# Computed Mutations in a Minibinder against a DUF1311 Domain-Containing Protein

The target was a DUF1311 domain-containing protein from Pseudomonadota, and the binder was a 63-residue minibinder.

Target sequence: MSKPIRLSFIAFVLYSPFAFAEPLPKSAKEAGARYAQALGAAETCDGLRVGKMAEALKNEFSGNDLKAFNAQAADVYASWQKVKNCSRPLDPNPCRIMIQLSCQSAVSEIGPEGSAIPHLLEIGGH

Starting binder sequence: QSEEEFIELAQEHHEVLAQKPSLIKAALQPDGEEIDYEDYSPEEREFIKEFKEEFRRRQKEKQ

Backbone model:
Amino acid sequence: MSKPIRLSFIAFVLYSPFAFAEPLPKSAKEAGARYAQALGAAETCDGLRVGKMAEALKNEFSGNDLKAFNAQAADVYASWQKVKNCSRPLDPNPCRIMIQLSCQSAVSEIGPEGSAIPHLLEIGGH
Amino acid sequence: QSEEEFIELAQEHHEVLAQKPSLIKAALQPDGEEIDYEDYSPEEREFIKEFKEEFRRRQKEKQ
């Protein structure tokens, strides 16, 4: 059974018989959010690294779609910086839970078996 | 066990939280603590309120 390897998202519209074989983002904004989730999680969470598919995903967009991608990615990445830099020395539990949940969700959603977009984030390295 | 239920509810809102994971901390804050008004839009403040109400409702159902 053949697997279309990452047809471009533009070609996705033109190649509909294989559109349902892989999870793909619904919009450039959704893709931007998941791209930033990969960057943020790799910087915040132990034992994770950005997968090769993250840059491939970004490269599928141009023009206004790339603008929407980048704007959403910037917003999501800024929120990840608040996650990464969370500090409550006298009551660390809110920070711990936020970091743990964000990292767990990132692996579940964009990791090797990611339910949203697999392989944006990989386990291991560095 | 209440942490596990918080996580379960958060997973039901994964699309929202993937876009602004820092909302998780706001959702964990006790009702008497101030939320920094300028960190959150009116829509985000409403999400935090509804999330906390649903979490409390689930806690009561498990008594």

All structures and all outcomes below, including every statement about binding, came from a structure prediction model and not from laboratory measurement.

## 1. Ala18Ser/Lys25Leu

The first trial combined Ala18Ser with Lys25Leu in the starting design. Predicted affinity was essentially unchanged, and the starting design remained the running best. Ala18, on binder helix 1, had sat only loosely near target residues Arg34, Gln37, Val76 and Glu109. As serine, it hydrogen-bonded to target Glu109, and its backbone hydrogen-bonded to Trp80. Lys25, on binder helix 2, had lain against target Cys86, Arg88 and Met98. Leu25 kept Cys86 and Met98, added Val83, and hydrogen-bonded to Arg88 through its backbone. The binder also shifted: Phe6 reached Met98, while Gln11 and Leu17 reached Leu101, but Ala10 lost Leu101, His14 lost Glu109 and Gln19 lost its hydrogen bond to Gln72. These gains and losses may have roughly cancelled.

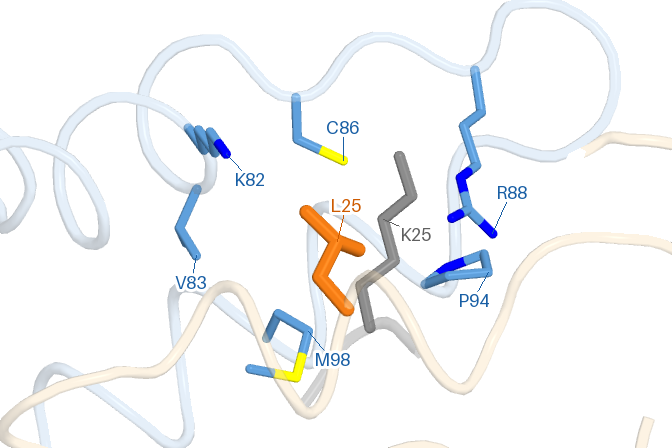
Close-up of Lys25Leu, with the old side chain in gray, the new one in orange and target residues Lys82, Val83, Cys86, Arg88, Pro94 and Met98 in blue. Dashes in these pictures mark polar contacts in a single prediction; the text follows the consensus of the predictions, so the two can differ.

## 2. Ala18Ser

This trial made the Ala18Ser mutation alone. It was far inferior by the score, so the starting design was kept. The model no longer placed the binder with confidence, so no contacts of Ser18 could be compared with the loose ones of Ala18. Serine is only slightly larger than alanine but polar, and that polarity may have suited this part of helix 1 poorly. The explanation is weak, because the same serine had cost nothing alongside Leu25.

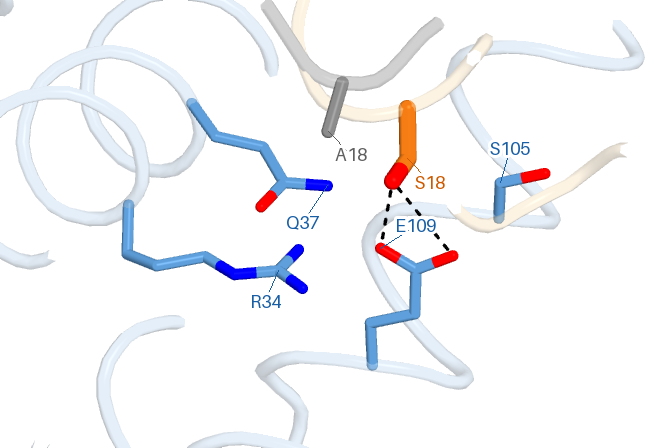
Close-up of Ala18Ser, with target residues Arg34, Gln37, Ser105 and Glu109 drawn.

## 3. Ser22Asp/Ile35Glu

Here Ser22Asp was joined to Ile35Glu. The double mutant was predicted to bind more strongly and became the running best. Residue 22 sits on binder helix 2. Its serine had hydrogen-bonded to target Ser79 through both backbone and side chain while resting against Lys82, and the aspartate preserved all of this. Residue 35, in a binder loop, had made no steady contact with the target as isoleucine; as glutamate it formed a salt bridge with Arg88. Lys25 lost its contact with Cys86. The new pairing of opposite charges at Arg88 is a plausible source of the improvement, but the two mutations were not separated.

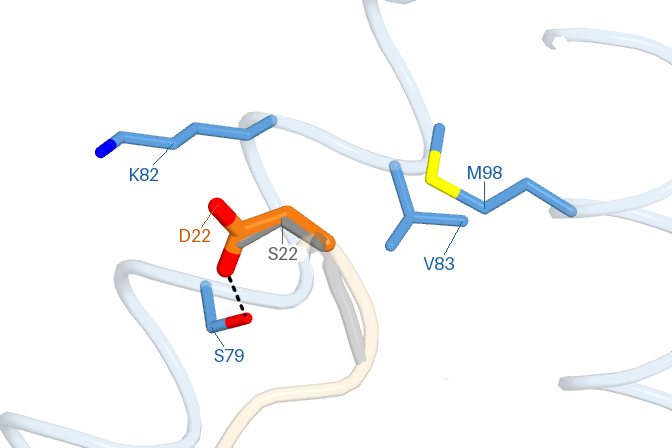
Close-up of Ser22Asp, with target residues Ser79, Lys82, Val83 and Met98 drawn.

## 4. His14Arg

The next trial placed arginine at position 14 of helix 1. The mutation was predicted to destabilize the complex severely, and the running best stayed in place. His14 had lain against target Glu109, whereas Arg14 made only slight contact with it, despite the opposite charges. The pose moved as well. Ile24 lost Leu101, Leu28 lost Ile97, and Glu35 lost its salt bridge with Arg88. In exchange, the backbone of Ala18 hydrogen-bonded to Trp80, and Gln19 settled against Ala33 and Val76. Arginine is longer than histidine, and its extra size may have been hard to accommodate without displacing the binder.

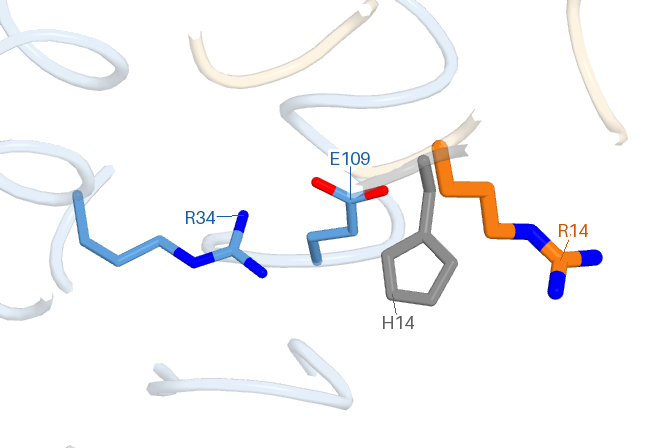
Close-up of His14Arg, with target residues Arg34 and Glu109 drawn.

## 5. Ala27Met

Ala27Met altered a residue on helix 2. Predicted affinity was higher, and the mutant became the running best. Neither Ala27 nor Met27 made a steady contact with the target, and the only recorded change at the interface was a loss, that of Ile7 against Leu101. The contacts therefore do not explain the gain. Methionine is larger and more hydrophobic than alanine, so it may have helped within the binder itself, but this remains a guess.

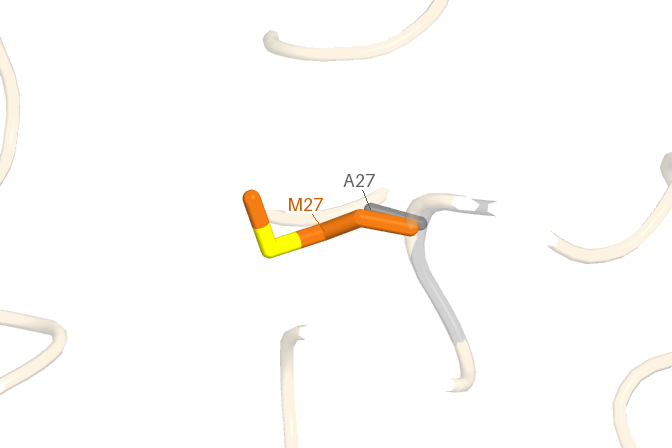
Close-up of Ala27Met, with the old binder laid onto the new pose and no target residue close enough to be drawn.

## 6. Phe6Ile/Gln19Leu

Two helix 1 residues changed together, Phe6Ile and Gln19Leu. The pair was inferior by the score and was not carried forward. Phe6 had packed against target Ile97, and Ile6 made no steady contact. Gln19 had hydrogen-bonded to Gln72, while Leu19 only grazed Ala33, Gln72 and Val76. Isoleucine is smaller than phenylalanine and lacks its aromatic ring, which could account for the lost packing. How much each mutation contributed to the outcome could not be told from this trial.

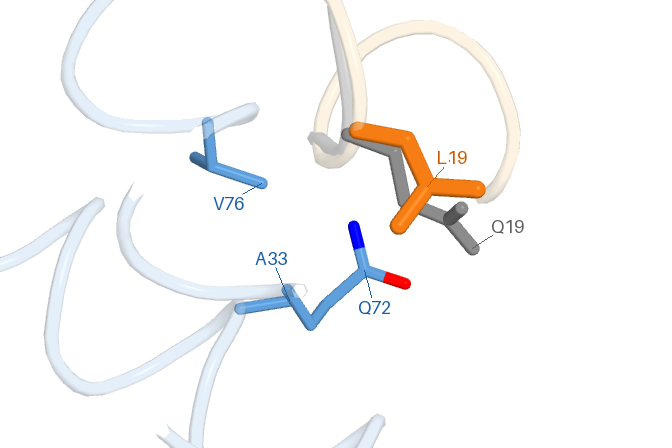
Close-up of Gln19Leu, with target residues Ala33, Gln72 and Val76 drawn.

## 7. Glu15Lys/Gln29Pro

This trial paired Glu15Lys on helix 1 with Gln29Pro in a loop. Predicted binding was much weaker, and the running best was unchanged. Glu15 had made no steady contact with the target, and Gln29 had only brushed Arg88. The model gave no reliable placement for the double mutant, so its contacts cannot be interpreted. Proline restricts the backbone and may have disturbed the loop, but the charge reversal at position 15 could equally have been responsible.

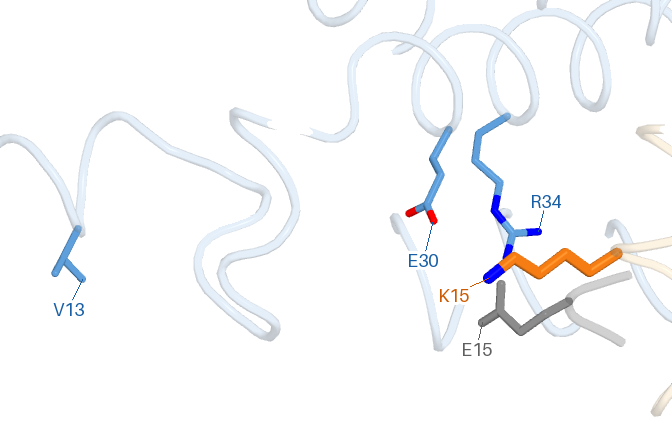
Close-up of Glu15Lys, with target residues Val13, Glu30 and Arg34 drawn.

## 8. Glu50Asp

Glu50Asp shortened an acidic side chain on helix 3. The score barely distinguished it from the running best, which was retained. Neither glutamate nor aspartate made a steady contact with the target. The mutation also preserved the negative charge, so a neutral result is unsurprising.

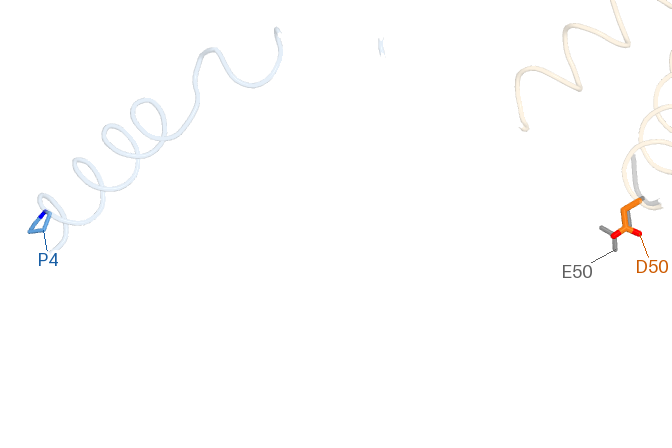
Close-up of Glu50Asp, with target residue Pro4 drawn.

## 9. Ile24Tyr/Glu50Met

Ile24Tyr on helix 2 was combined with Glu50Met on helix 3. The combination was predicted to destabilize the complex strongly, and it was set aside. Tyr24 kept the packing of Ile24 against target Met98 and Leu101 and added a hydrogen bond to Ser105. Residue 50 made no steady contact before or after. Elsewhere, Glu3 lost both its salt bridge with Arg96 and its packing on Ile97, and Phe6 exchanged Ile97 for Leu101, which Ile7 also reached. Tyrosine is bulkier than isoleucine, and making room for it may have disturbed helix 1. Glu50Met was not isolated, so its share is unknown.

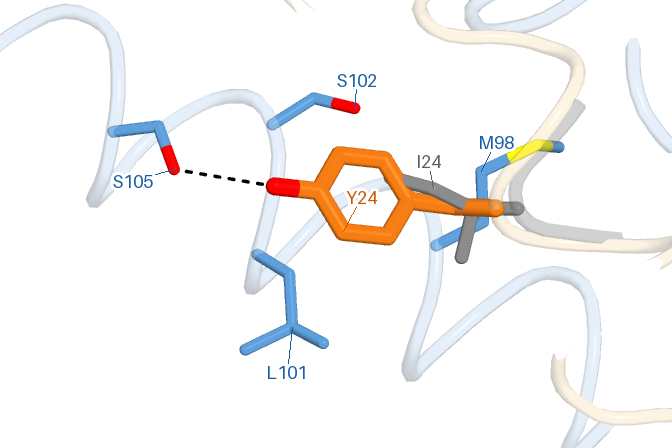
Close-up of Ile24Tyr, with target residues Met98, Leu101, Ser102 and Ser105 drawn.

## 10. Glu15Asp/Glu35Phe

This trial joined Glu15Asp to Glu35Phe. Predicted affinity was lower, and the running best stood. Asp15 formed a salt bridge with target Arg34 that Glu15 had not made. In the loop, however, Phe35 had no steady contact, and the salt bridge between Glu35 and Arg88 disappeared. Lys25 moved against Cys86 and Arg88. Phenylalanine carries no charge to pair with Arg88, and that loss may have outweighed the gain at Arg34, though the mutations were tested only together.

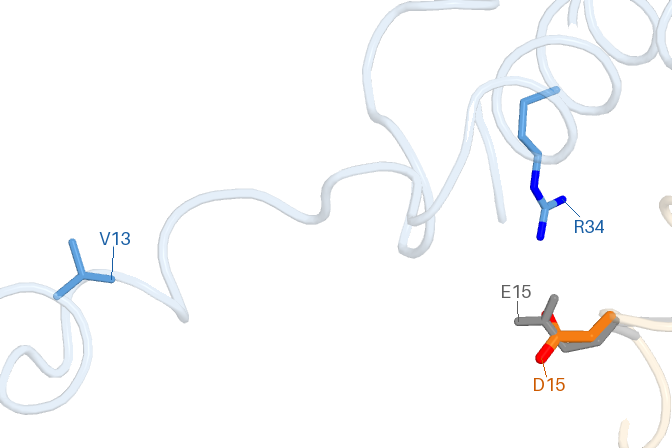
Close-up of Glu15Asp, with target residues Val13 and Arg34 drawn.

## 11. Asp22Glu/Gln29Asn

Asp22Glu on helix 2 was tested with Gln29Asn in the neighboring loop. The double mutant was inferior by the score, leaving the running best as it was. Glu22 retained both hydrogen bonds to target Ser79 and gained a salt bridge with Lys82, but it no longer packed against Ser79. Asn29 hydrogen-bonded to Arg88, which Gln29 had only brushed. Lys20 also moved out of its unfavorable proximity to the like-charged Lys82. On contacts alone this interface looked no poorer, so they do not explain the result. Glutamate's extra length may have fitted less well than aspartate.

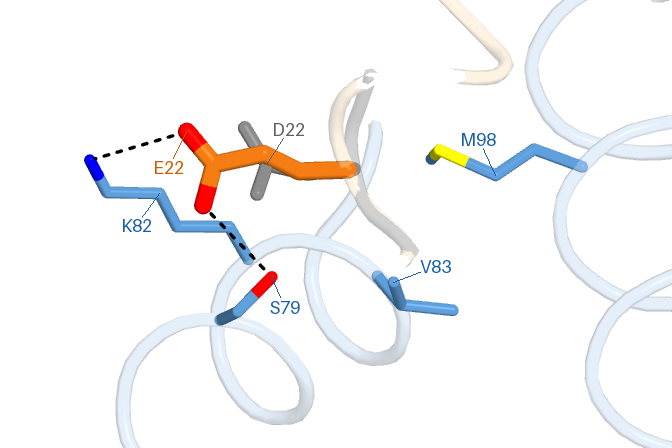
Close-up of Asp22Glu, with target residues Ser79, Lys82, Val83 and Met98 drawn.

## 12. Pro21Ile

Pro21Ile changed the residue at the start of helix 2. Predicted binding was far weaker, and the mutation was rejected. Pro21 had packed against target Ser79, Trp80 and Val83. With isoleucine, the model found no dependable pose, so the replacement contacts are unknown. Isoleucine is also hydrophobic, so the loss may have come from proline's rigidity rather than its greasiness.

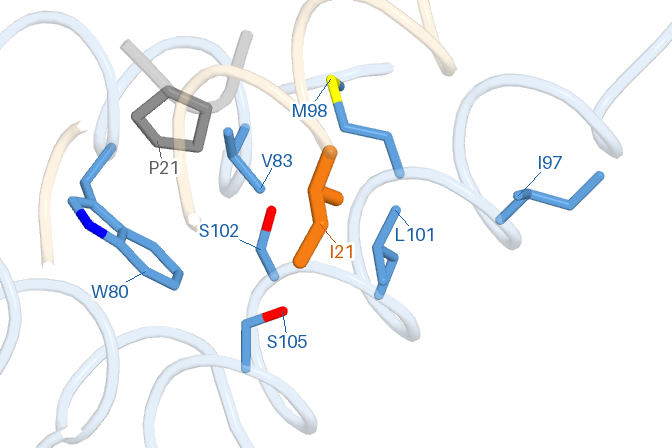
Close-up of Pro21Ile, with the variant laid onto the earlier design's pose and target residues Trp80, Val83, Ile97, Met98, Leu101, Ser102 and Ser105 drawn.

## 13. Pro21Glu

The same position then received glutamate. Pro21Glu was far inferior by the score, and the running best was kept. Again the contacts of Pro21 with Ser79, Trp80 and Val83 had no trustworthy counterpart, because the variant's placement was uncertain. Glutamate lacks proline's rigid ring, as isoleucine does, and its charge may also have been ill suited to a site beside Trp80 and Val83.

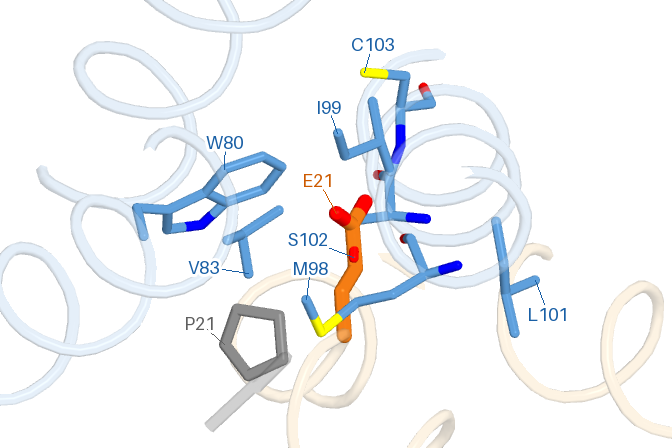
Close-up of Pro21Glu, with the variant laid onto the earlier design's pose and target residues Trp80, Val83, Met98, Ile99, Leu101, Ser102 and Cys103 drawn.

## 14. Ala18Val

Ala18Val enlarged a small side chain on helix 1. Predicted affinity did not change appreciably, and the running best was retained. Ala18 had sat loosely near target Arg34, Gln37, Val76 and Glu109, while Val18 packed more firmly against Arg34 and Gln37. Valine is larger, which fits the closer contact, but the added packing brought no predicted benefit.

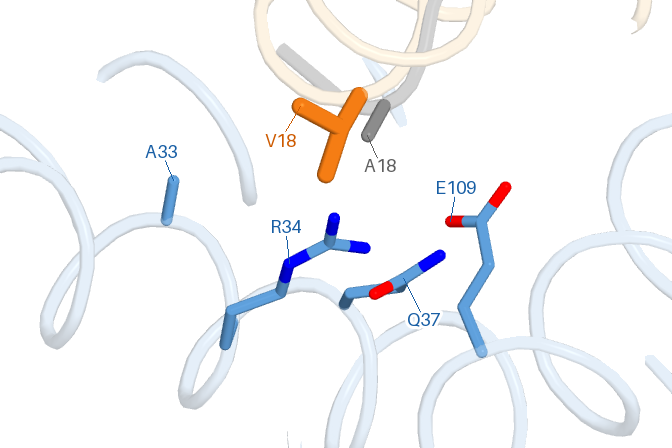
Close-up of Ala18Val, with target residues Ala33, Arg34, Gln37 and Glu109 drawn.

## 15. Gln19Ala

Gln19Ala removed a polar side chain near the end of helix 1. The complex was predicted to be about as stable as before, and the running best did not change. Gln19 had hydrogen-bonded to target Gln72, and Ala19 left only faint contact with Gln72 and Val76. Alanine cannot replace that side-chain hydrogen bond, so the bond probably contributed little.

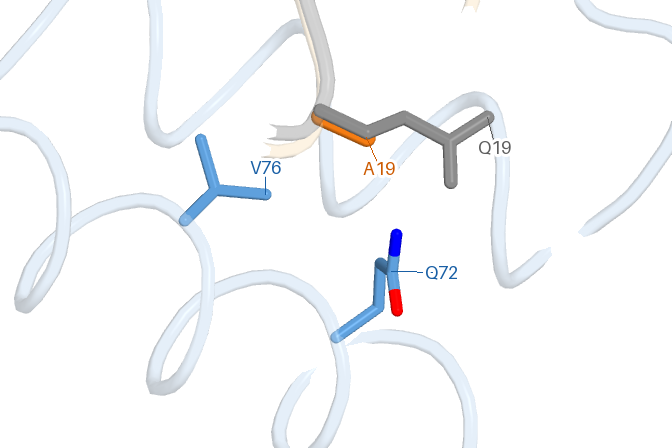
Close-up of Gln19Ala, with target residues Gln72 and Val76 drawn.

## 16. Pro42Glu

Pro42Glu introduced a charge on helix 3. It was neither superior nor inferior by the score to any clear extent, and the running best was not replaced. Neither proline nor glutamate made a steady contact with the target, which is consistent with the neutral outcome.

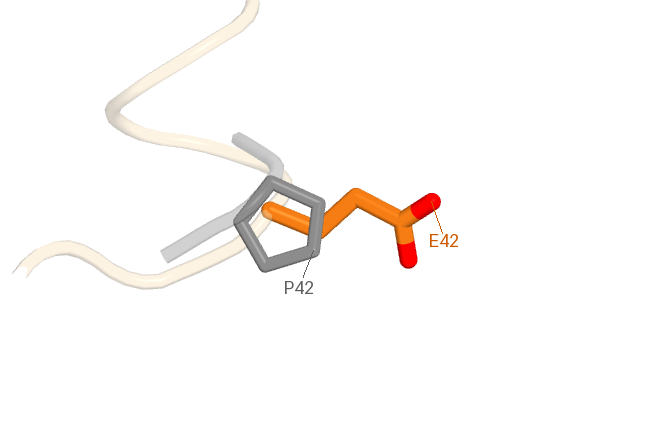
Close-up of Pro42Glu, with no target residue close enough to be drawn.

## Final design and what the target favored

The overall best was the design from trial 5, carrying Ser22Asp, Ala27Met and Ile35Glu. Its predicted binding was far stronger than that of the starting design.

Final binder sequence: QSEEEFIELAQEHHEVLAQKPDLIKAMLQPDGEEEDYEDYSPEEREFIKEFKEEFRRRQKEKQ

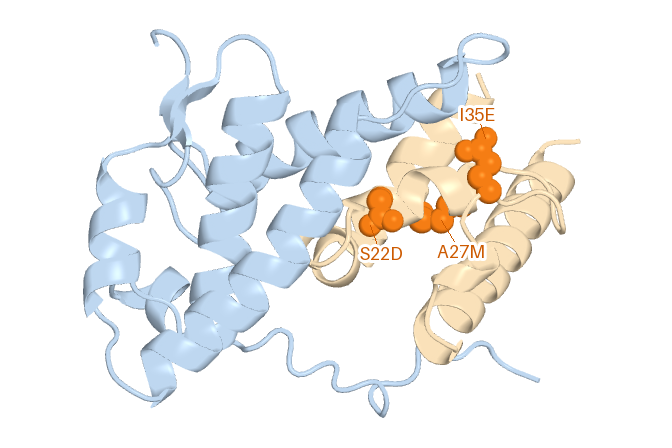
The whole final complex, with the target in pale blue, the binder in pale orange and the side chains that differ from the start as orange spheres.

The predictions favored a binder that laid helices 1 and 2 against a largely hydrophobic target surface and placed acidic groups near its basic residues. Pro21 was the clearest requirement: it packed on Ser79, Trp80 and Val83, and neither a hydrophobic nor a charged replacement was tolerated. Around Met98, Leu101, Ile97 and Pro94, the final design used hydrophobic side chains at Phe6, Ile24 and Leu28. Swapping Phe6 for a smaller residue or Ile24 for a bulkier one accompanied losses, although each came with a second mutation, and Leu28 was never varied.

Acidic residues suited three positions. Glu3 paired with Arg96 and was not mutated, Glu35 paired with Arg88, and Asp22 hydrogen-bonded to Ser79 beside Lys82. Support for the last two came only from paired mutations, and lengthening Asp22 to glutamate, together with a loop change, brought no advantage. His14, against Glu109, was better left alone than replaced by arginine.

Position 18 accepted valine, but serine alone was strongly disfavored, while position 19 did not need its hydrogen bond. Conservative changes at position 50 and a charge at position 42 had little effect, as expected away from the interface. Met27 showed that a residue without target contacts could still matter. The predictions therefore advised against disturbing Pro21, enlarging His14 or Ile24, or giving up the acidic partner of Arg88, and they cautioned that an added contact did not by itself mean stronger predicted binding.